The target is a Fabaceae protein described as a bifunctional inhibitor/plant lipid transfer protein/seed storage helical domain-containing protein.

Target sequence, possibly a single domain: MKVSYATLSVVLTLVALAETELYVTAVTCNALQLSACASAITSSNPPSSVCCSKLKEQRPCLCQYLKDPNLKKLVNSPNARKVANACGSPFPTC

Starting nanobody, numbered sequentially along the chain: EVQLVESGGGLVQPGGSLRLSCAASGVSSSNSVMGWFRQAPGKGREFVATHLRTGGSGRTNYADSVKGRFTISRDNAGNSVYLQMNSLRAEDTAVYYCLFFGRAYSNLSTLHPYWGQGTQVTVSS

Folding the sequences together gives this model.
């Protein structure tokens, strides 16, 4: 009976840790999260710290955005590339 | 057609308060951002605050220079955004521009930033 209790407790702990890691490592791809970059992307304005933070968070999603015809012109622009470089997060090769 | 109408700017003494309003029309307010940027003379347009609306929830972001002094809010319908500005300082003097980042009813497939005409805020003793 003690082994069954300890086994159940370990399994429940491992499931909870796995779910916690999934939540921590998951990035939600939403181009709206880059709204703080709007002035820098649409003009030559320097990016804010919030813009750079969101760009780093969304970097794993950039290839998805570059493939989307509704986002491509906004994301694949000279100003957007300058912003990424200024934030230390240059665009990935897709 | 998309229209953004800002109001609430003016002249105020240091330490004073102002509340800016922006009403958006012609847009889908779900899954959209409304927010505020500002431009002081001779400077670029800088981020102030945004409100992201997704489903029934909202998420706010603030520039470090305004945290604790400015509060962004949005009406239940999501077509109007407000900026409560407290403890105003001379460096807050700027033209404040409303941003809508989202989809217009004229083209629900395209995510696009739209800007208002700006409202002047002047903080001077």
């Amino acid at each position: 009976m003690k082994v069954s209790y300890a086994t159940l407790s370990v399994v429940l702990t491992l499931v909870a840790l796995a779910e916690t890691e999934l939540y921590v490592t998951a990035v939600t791809c939403n181009a709206l999260q880059l709204s703080a970059c709007a002035s820098a992307i649409t003009s030559s304005n320097p990016p804010s710290s919030v813009c750079c933070s969101k760009l780093k968070e969304q970097r794993p999603c950039l290839c998805q955005y570059l493939k989307d015809p509704n986002l491509k012109k906004l994301v694949n622009s000279p100003n957007a590339r300058k912003v990424a470089n200024a934030c230390g997060s240059p665009f990935p090769t897709c | 057609e998309v229209q953004l109408v800002e109001s609430g700017g003016g002249l105020v003494q240091p330490g004073g308060s102002l509340r800016l309003s922006c009403a958006a029309s012609g847009v889908s307010s779900s899954n959209s951002v409304m927010g505020w940027f500002r431009q002081a003379p001779g400077k670029g347009r800088e981020f102030v605050a945004t409100h992201l609306r997704t489903g029934g929830s909202g998420r706010t972001n603030y520039a470090d220079s305004v945290k604790g002094r400015f509060t962004i809010s949005r009406d239940n319908a999501g077509n109007s955004v407000y900026l409560q500005m407290n403890s105003l300082r001379a460096e807050d003097t700027a033209v404040y521009y409303c941003l809508f980042f989202g989809r217009a009813y004229s083209n629900l497939s395209t995510l696009h930033p739209y800007w208002g005409q700006g409202t002047q805020v002047t903080v001077s003793s």

Every structure and every effect on binding here is a computed prediction, not a measurement.

The first variant swaps Pro113 to Tyr in the binder's CDR3, and its predicted binding is stronger than that of the starting design. Proline packs only against the target's Thr42. Tyrosine keeps that contact and reaches Ala38, Ile41 and Leu74, while the binder's Trp115 gains a hydrogen bond to Thr42. The large ring probably helps by covering a mostly nonpolar helical patch. This variant becomes the current lead.

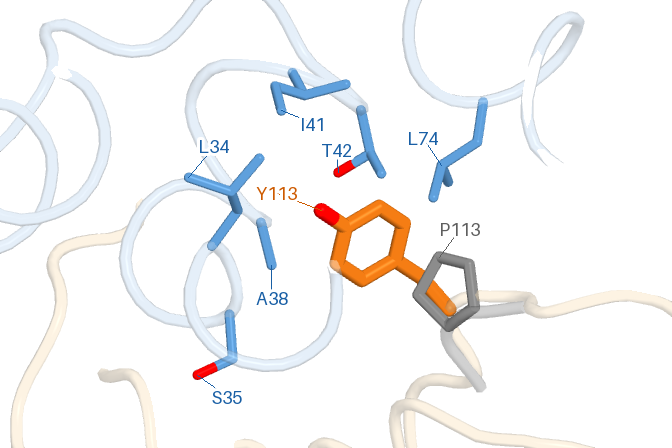
Pro113 to Tyr beside the target's Ala38, Ile41, Thr42 and Leu74, with the old side chain gray, the new one orange and target residues blue. The close-ups each come from a single predicted structure, whose polar contacts are dashed; a bond that most other predictions lack is treated as absent in the text.

With Thr50 to Val in CDR2, predicted binding drops sharply. Threonine only grazes the target's Ser35, yet the variant cannot be placed on the target with confidence. Valine has nearly the same shape but no hydroxyl, so that polar group may matter more than the faint contact suggests.

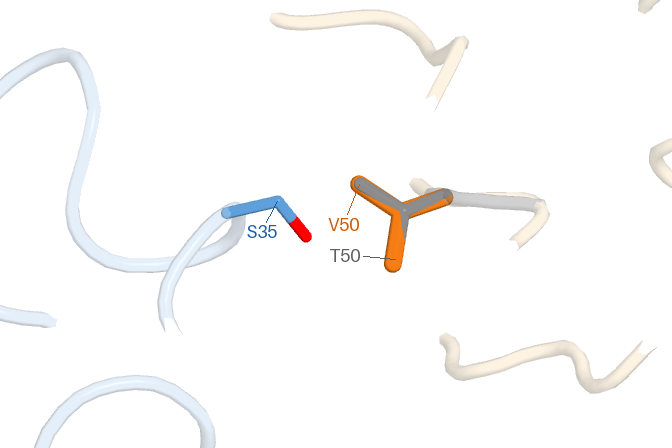
Thr50 to Val, laid onto the earlier design's pose, near the target's Ser35.

The variant Thr110 to Ser, in CDR3, gives about the same predicted affinity as the current lead. Either residue just brushes the target's Asn70, so the lost methyl group seems to contribute little. The lead keeps threonine.

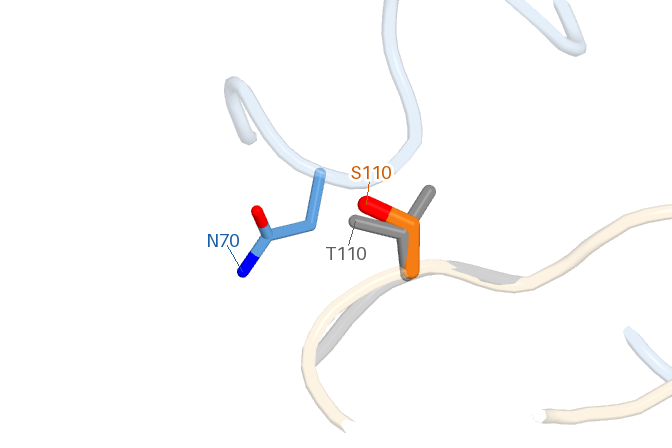
Thr110 to Ser near the target's Asn70.

Carrying Gly102 to Arg in CDR3, the nanobody is expected to bind far more weakly. Glycine lies at the edge of contact with the target's Leu32, and arginine yields no reliable model of the complex. A long, charged side chain may fit poorly beside leucine, or the loop may need glycine's backbone freedom.

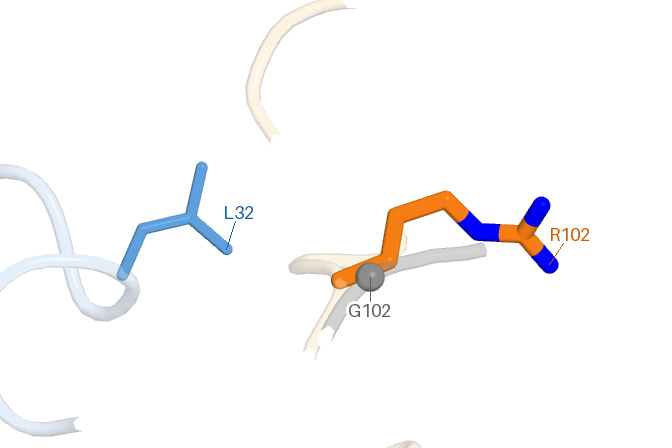
Gly102 to Arg, laid onto the earlier design's pose, near the target's Leu32.

When Thr50 to Val and Thr110 to Ser are introduced together, modelled binding is greatly weakened. The light contacts with the target's Ser35 and Asn70 give way to an uncertain placement. Since valine alone does the same and serine alone is neutral, position 50 is the likely cause.

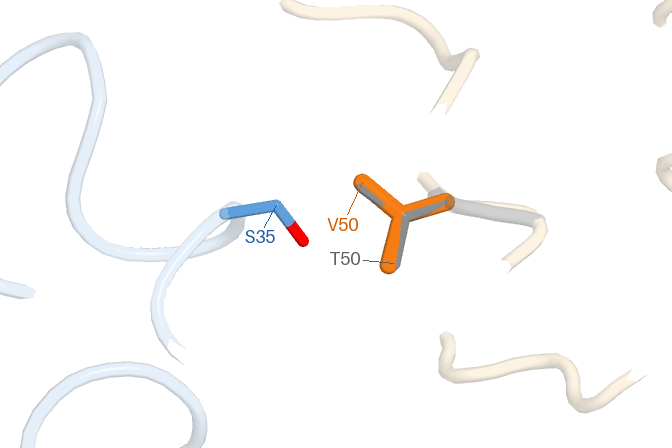
Thr50 to Val in the double variant, laid onto the earlier design's pose, near the target's Ser35.

If Thr50 to Gly is made instead, predicted binding goes down steeply. With the side chain beside the target's Ser35 removed, no dependable binding arrangement emerges. Glycine and valine both lack the hydroxyl, and glycine may also loosen the binder's local structure.

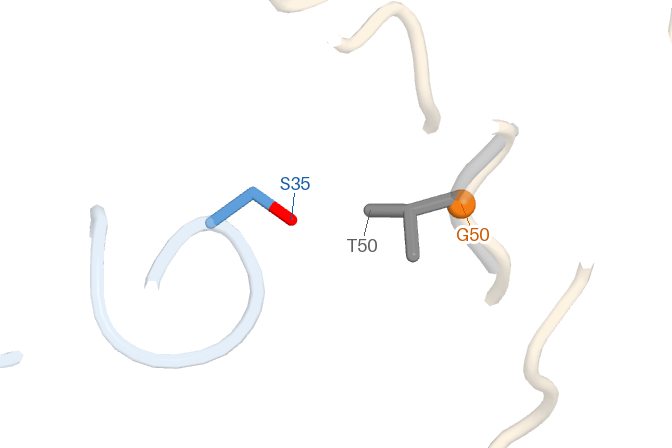
Thr50 to Gly, laid onto the earlier design's pose, near the target's Ser35.

For Thr54 to Ile in CDR2, computed binding is weaker than that of the current lead. Both residues barely reach Asn30, in a target loop, so the contacts do not explain the loss. A small polar residue may simply suit an asparagine neighbor better than a hydrocarbon does.

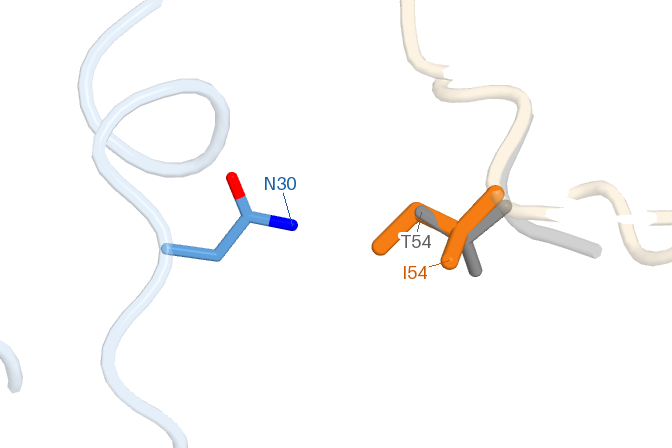
Thr54 to Ile near the target's Asn30.

With Val33 to Ala in CDR1, predicted binding rises sharply. Valine packs against the target's Leu32 and Ser35, which alanine hardly touches, but the surrounding contacts shift. In the binder's CDR2, Thr50 now packs on Ser35, Leu52 meets the target's Gln33, and Thr54 hydrogen-bonds to Asn30. The binder's Arg59 loses its hydrogen bond to Gln33, and Leu111 its packing on Leu32. The smaller side chain plausibly lets CDR2 settle closer to the target. This variant, with Tyr113 and Ala33, is now the current lead.

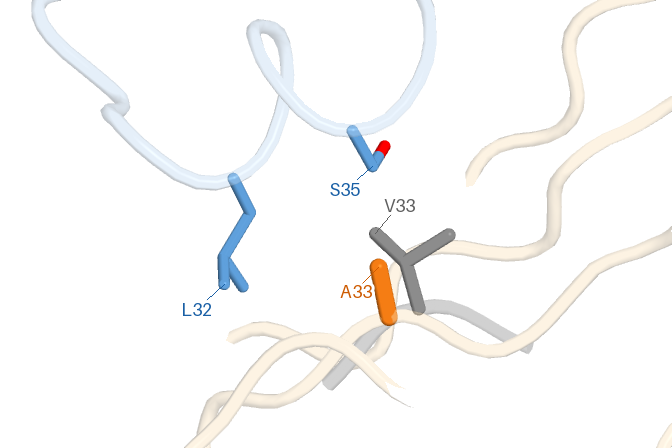
Val33 to Ala beside the target's Leu32 and Ser35.

The variant Ala33 to Pro brings a large loss of predicted affinity. Where alanine sits lightly against the target's Leu32 and Ser35, proline leaves the whole pose in doubt. Its ring restores bulk, restricts the backbone and removes an amide hydrogen, any of which could spoil a close fit.

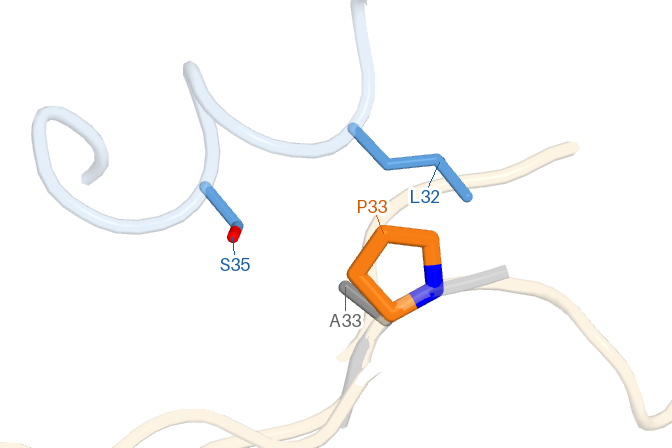
Ala33 to Pro, laid onto the earlier design's pose, near the target's Leu32 and Ser35.

Carrying both Arg103 to Tyr and Ser109 to Gly in CDR3, the nanobody is predicted to bind more strongly. Arginine only skims the target's Asn70, whereas tyrosine packs against it. Serine also skims Asn70, and glycine lightly touches both Pro69 and Asn70. The binder's Leu111 gains a backbone-to-backbone hydrogen bond with Asn70, and Tyr113 adds packing on the target's Leu34. A flat ring and a more flexible backbone may fit CDR3 to this target loop, though neither swap is tested alone. Both pass into the current lead.

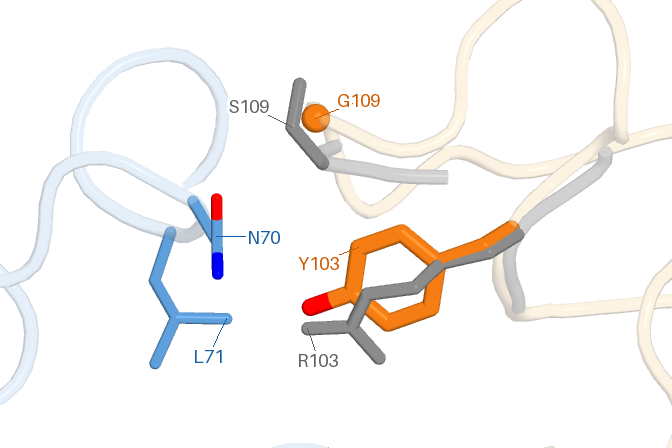
Arg103 to Tyr and Ser109 to Gly beside the target's Asn70 and Leu71.

When Tyr113 to Leu is introduced, modelled binding is much weakened. In the current lead, tyrosine hydrogen-bonds to the backbone of the target's Leu34 and packs on Leu34, Ala38, Ile41, Thr42 and Leu74. Leucine retains only Ala38, Thr42 and Leu74. The binder also loses the hydrogen bond from Asn61 to the target's Gln33, along with the packing of Leu99 on Ser35 and Phe101 on Leu34. Hydrophobicity alone apparently cannot replace tyrosine's reach and hydroxyl.

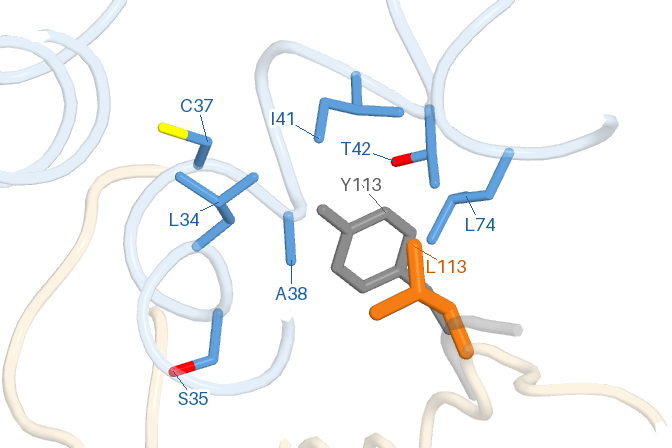
Tyr113 to Leu among the target's Leu34, Ala38, Ile41, Thr42 and Leu74.

If Phe101 to His and Tyr113 to Asn are made together in CDR3, predicted binding falls a long way. Phenylalanine packs on the target's Leu32, Leu34, Ser35 and Leu74, sharing Leu34 and Leu74 with tyrosine, and the variant has no trustworthy pose. Smaller, more polar side chains probably cover this leucine-rich surface poorly, but their separate effects are unknown.

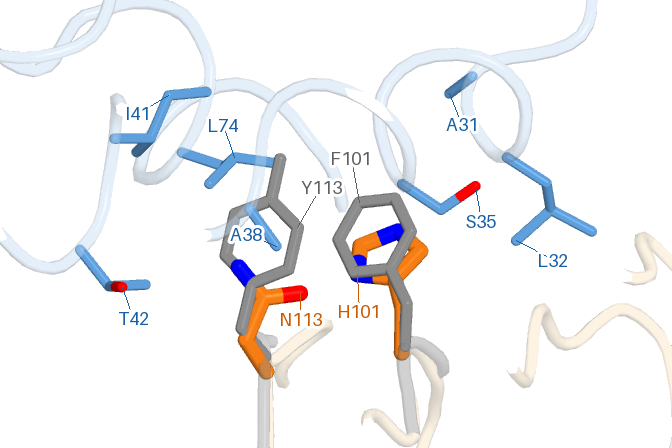
Phe101 to His and Tyr113 to Asn, laid onto the earlier design's pose, near the target's Leu32, Ser35, Ala38, Ile41, Thr42 and Leu74.

For Thr110 to Val combined with Tyr113 to Ile, computed binding is far weaker than that of the current lead. Valine still brushes the target's Asn70 but loses threonine's faint contact with Lys73. Isoleucine packs on Ala38, Ile41, Thr42 and Leu74, yet gives up both the packing and the hydrogen bond at Leu34. The binder's Leu111 gains contact with Leu74, while Asn61, Leu99 and Phe101 suffer the same losses as with Leu113. That resemblance points to the missing tyrosine, although a contribution from valine cannot be excluded.

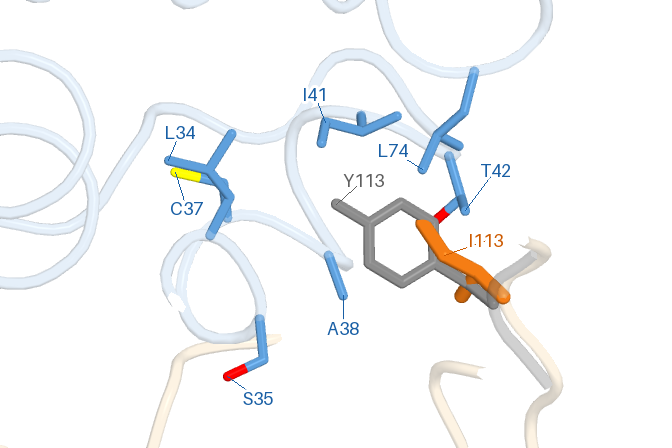
Tyr113 to Ile among the target's Leu34, Ala38, Ile41, Thr42 and Leu74.

With Asn31 to Tyr in CDR1, predicted binding stays about where it is. Asparagine scarcely meets the target's Leu32. Tyrosine packs against it and hydrogen-bonds to the target's Asn30 and the backbone of Ala31, and the binder's Ala33 also packs on Leu32. The contacts do not explain why this brings no gain, though the cost of displacing water may offset the new bonds. The lead keeps asparagine.

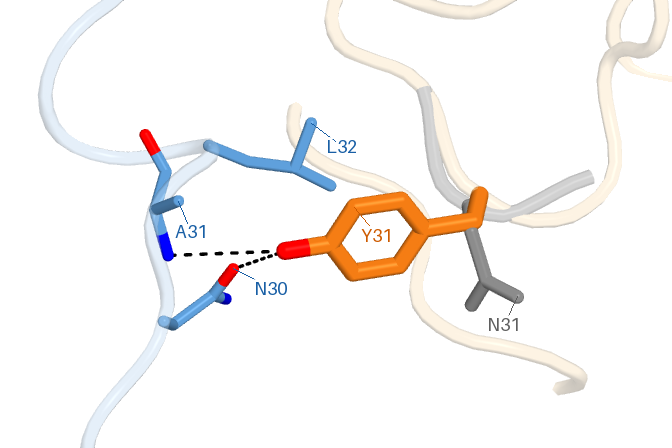
Asn31 to Tyr beside the target's Asn30, Ala31 and Leu32.

The variant Thr50 to Leu shows a large loss of predicted affinity. Leucine keeps threonine's packing on the target's Ser35 and extends to Ala36. However, the binder's Phe47 loses Ala36, Leu99 loses Ser35, and Asn61 no longer hydrogen-bonds to Gln33. Besides lacking the hydroxyl, the larger side chain appears to crowd its neighbors away from the helix.

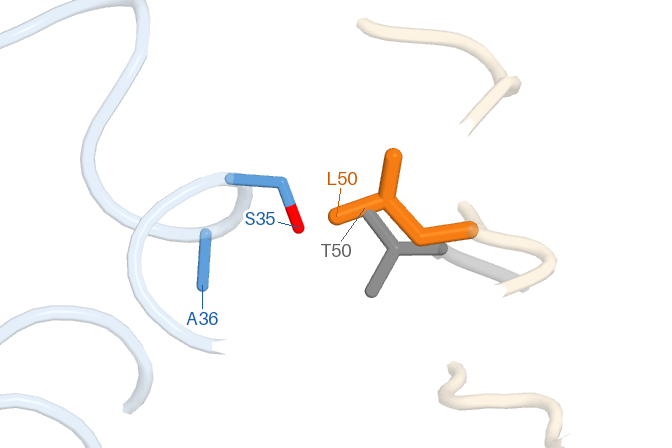
Thr50 to Leu beside the target's Ser35 and Ala36.

Carrying Thr50 to Lys, the nanobody is expected to bind much more weakly. Lysine trades packing on the target's Ser35 for packing on Ala36 and a hydrogen bond to Gln33. The binder's Leu111 gains contact with Leu74, but Asn61 loses its hydrogen bonds to Gln33 and Lys54, and Tyr103 its packing on Asn70. Lysine may displace Asn61 and bring an unfavorable charge near the target's Lys54. Across all the swaps here, the site seems to need threonine's combination of compact size and a hydroxyl.

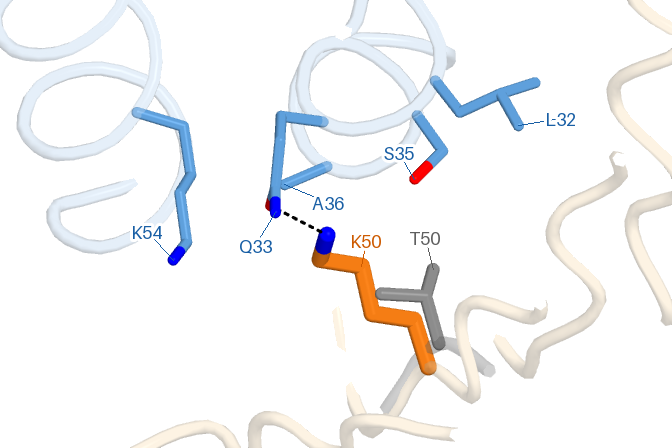
Thr50 to Lys among the target's Leu32, Gln33, Ser35, Ala36 and Lys54.

The best design overall carries Val33 to Ala, Arg103 to Tyr, Ser109 to Gly and Pro113 to Tyr. It is predicted to bind far better than the starting nanobody, with a confidently modelled interface.

Final sequence: EVQLVESGGGLVQPGGSLRLSCAASGVSSSNSAMGWFRQAPGKGREFVATHLRTGGSGRTNYADSVKGRFTISRDNAGNSVYLQMNSLRAEDTAVYYCLFFGYAYSNLGTLHYYWGQGTQVTVSS

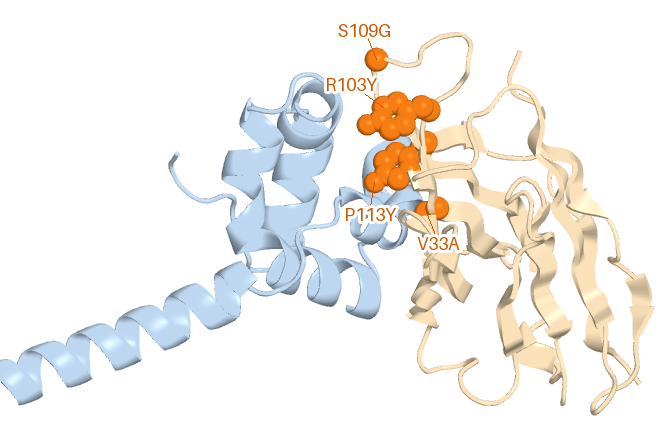
The whole final complex, with the target pale blue, the binder pale orange and the side chains that differ from the start as orange spheres.

The predictions favor a binder that covers the target's helical surface from Leu32 to Thr42, together with Leu74, using aromatic and other nonpolar side chains. The clearest preference is for tyrosine at binder position 113, where it spans the nonpolar patch and hydrogen-bonds to the backbone of Leu34. Phe101 packs on the same patch. The binder's Phe37, Arg45, Phe47, Leu99 and Trp115 extend the contact along the helix, though they are not varied here.

Near the target's Leu32 and Ser35, the predictions favor small binder residues: alanine at 33, threonine at 50 and glycine at 102. The target's polar residues are met by hydrogen bonds, from the binder's Thr54 to Asn30 and from Asn61 to Gln33 and Lys54. At the target's Asn70 loop, Tyr103 and Gly109 are favored as a pair, with Leu111 supplying a backbone hydrogen bond. Binder positions 31 and 110 tolerate tyrosine and serine, respectively, without benefit.

The predictions argue against valine or proline at binder position 33, arginine at 102, isoleucine at 54, every tested replacement for Thr50, and smaller residues in place of Tyr113. A new contact is no guarantee of better predicted binding, especially when it costs neighboring residues theirs.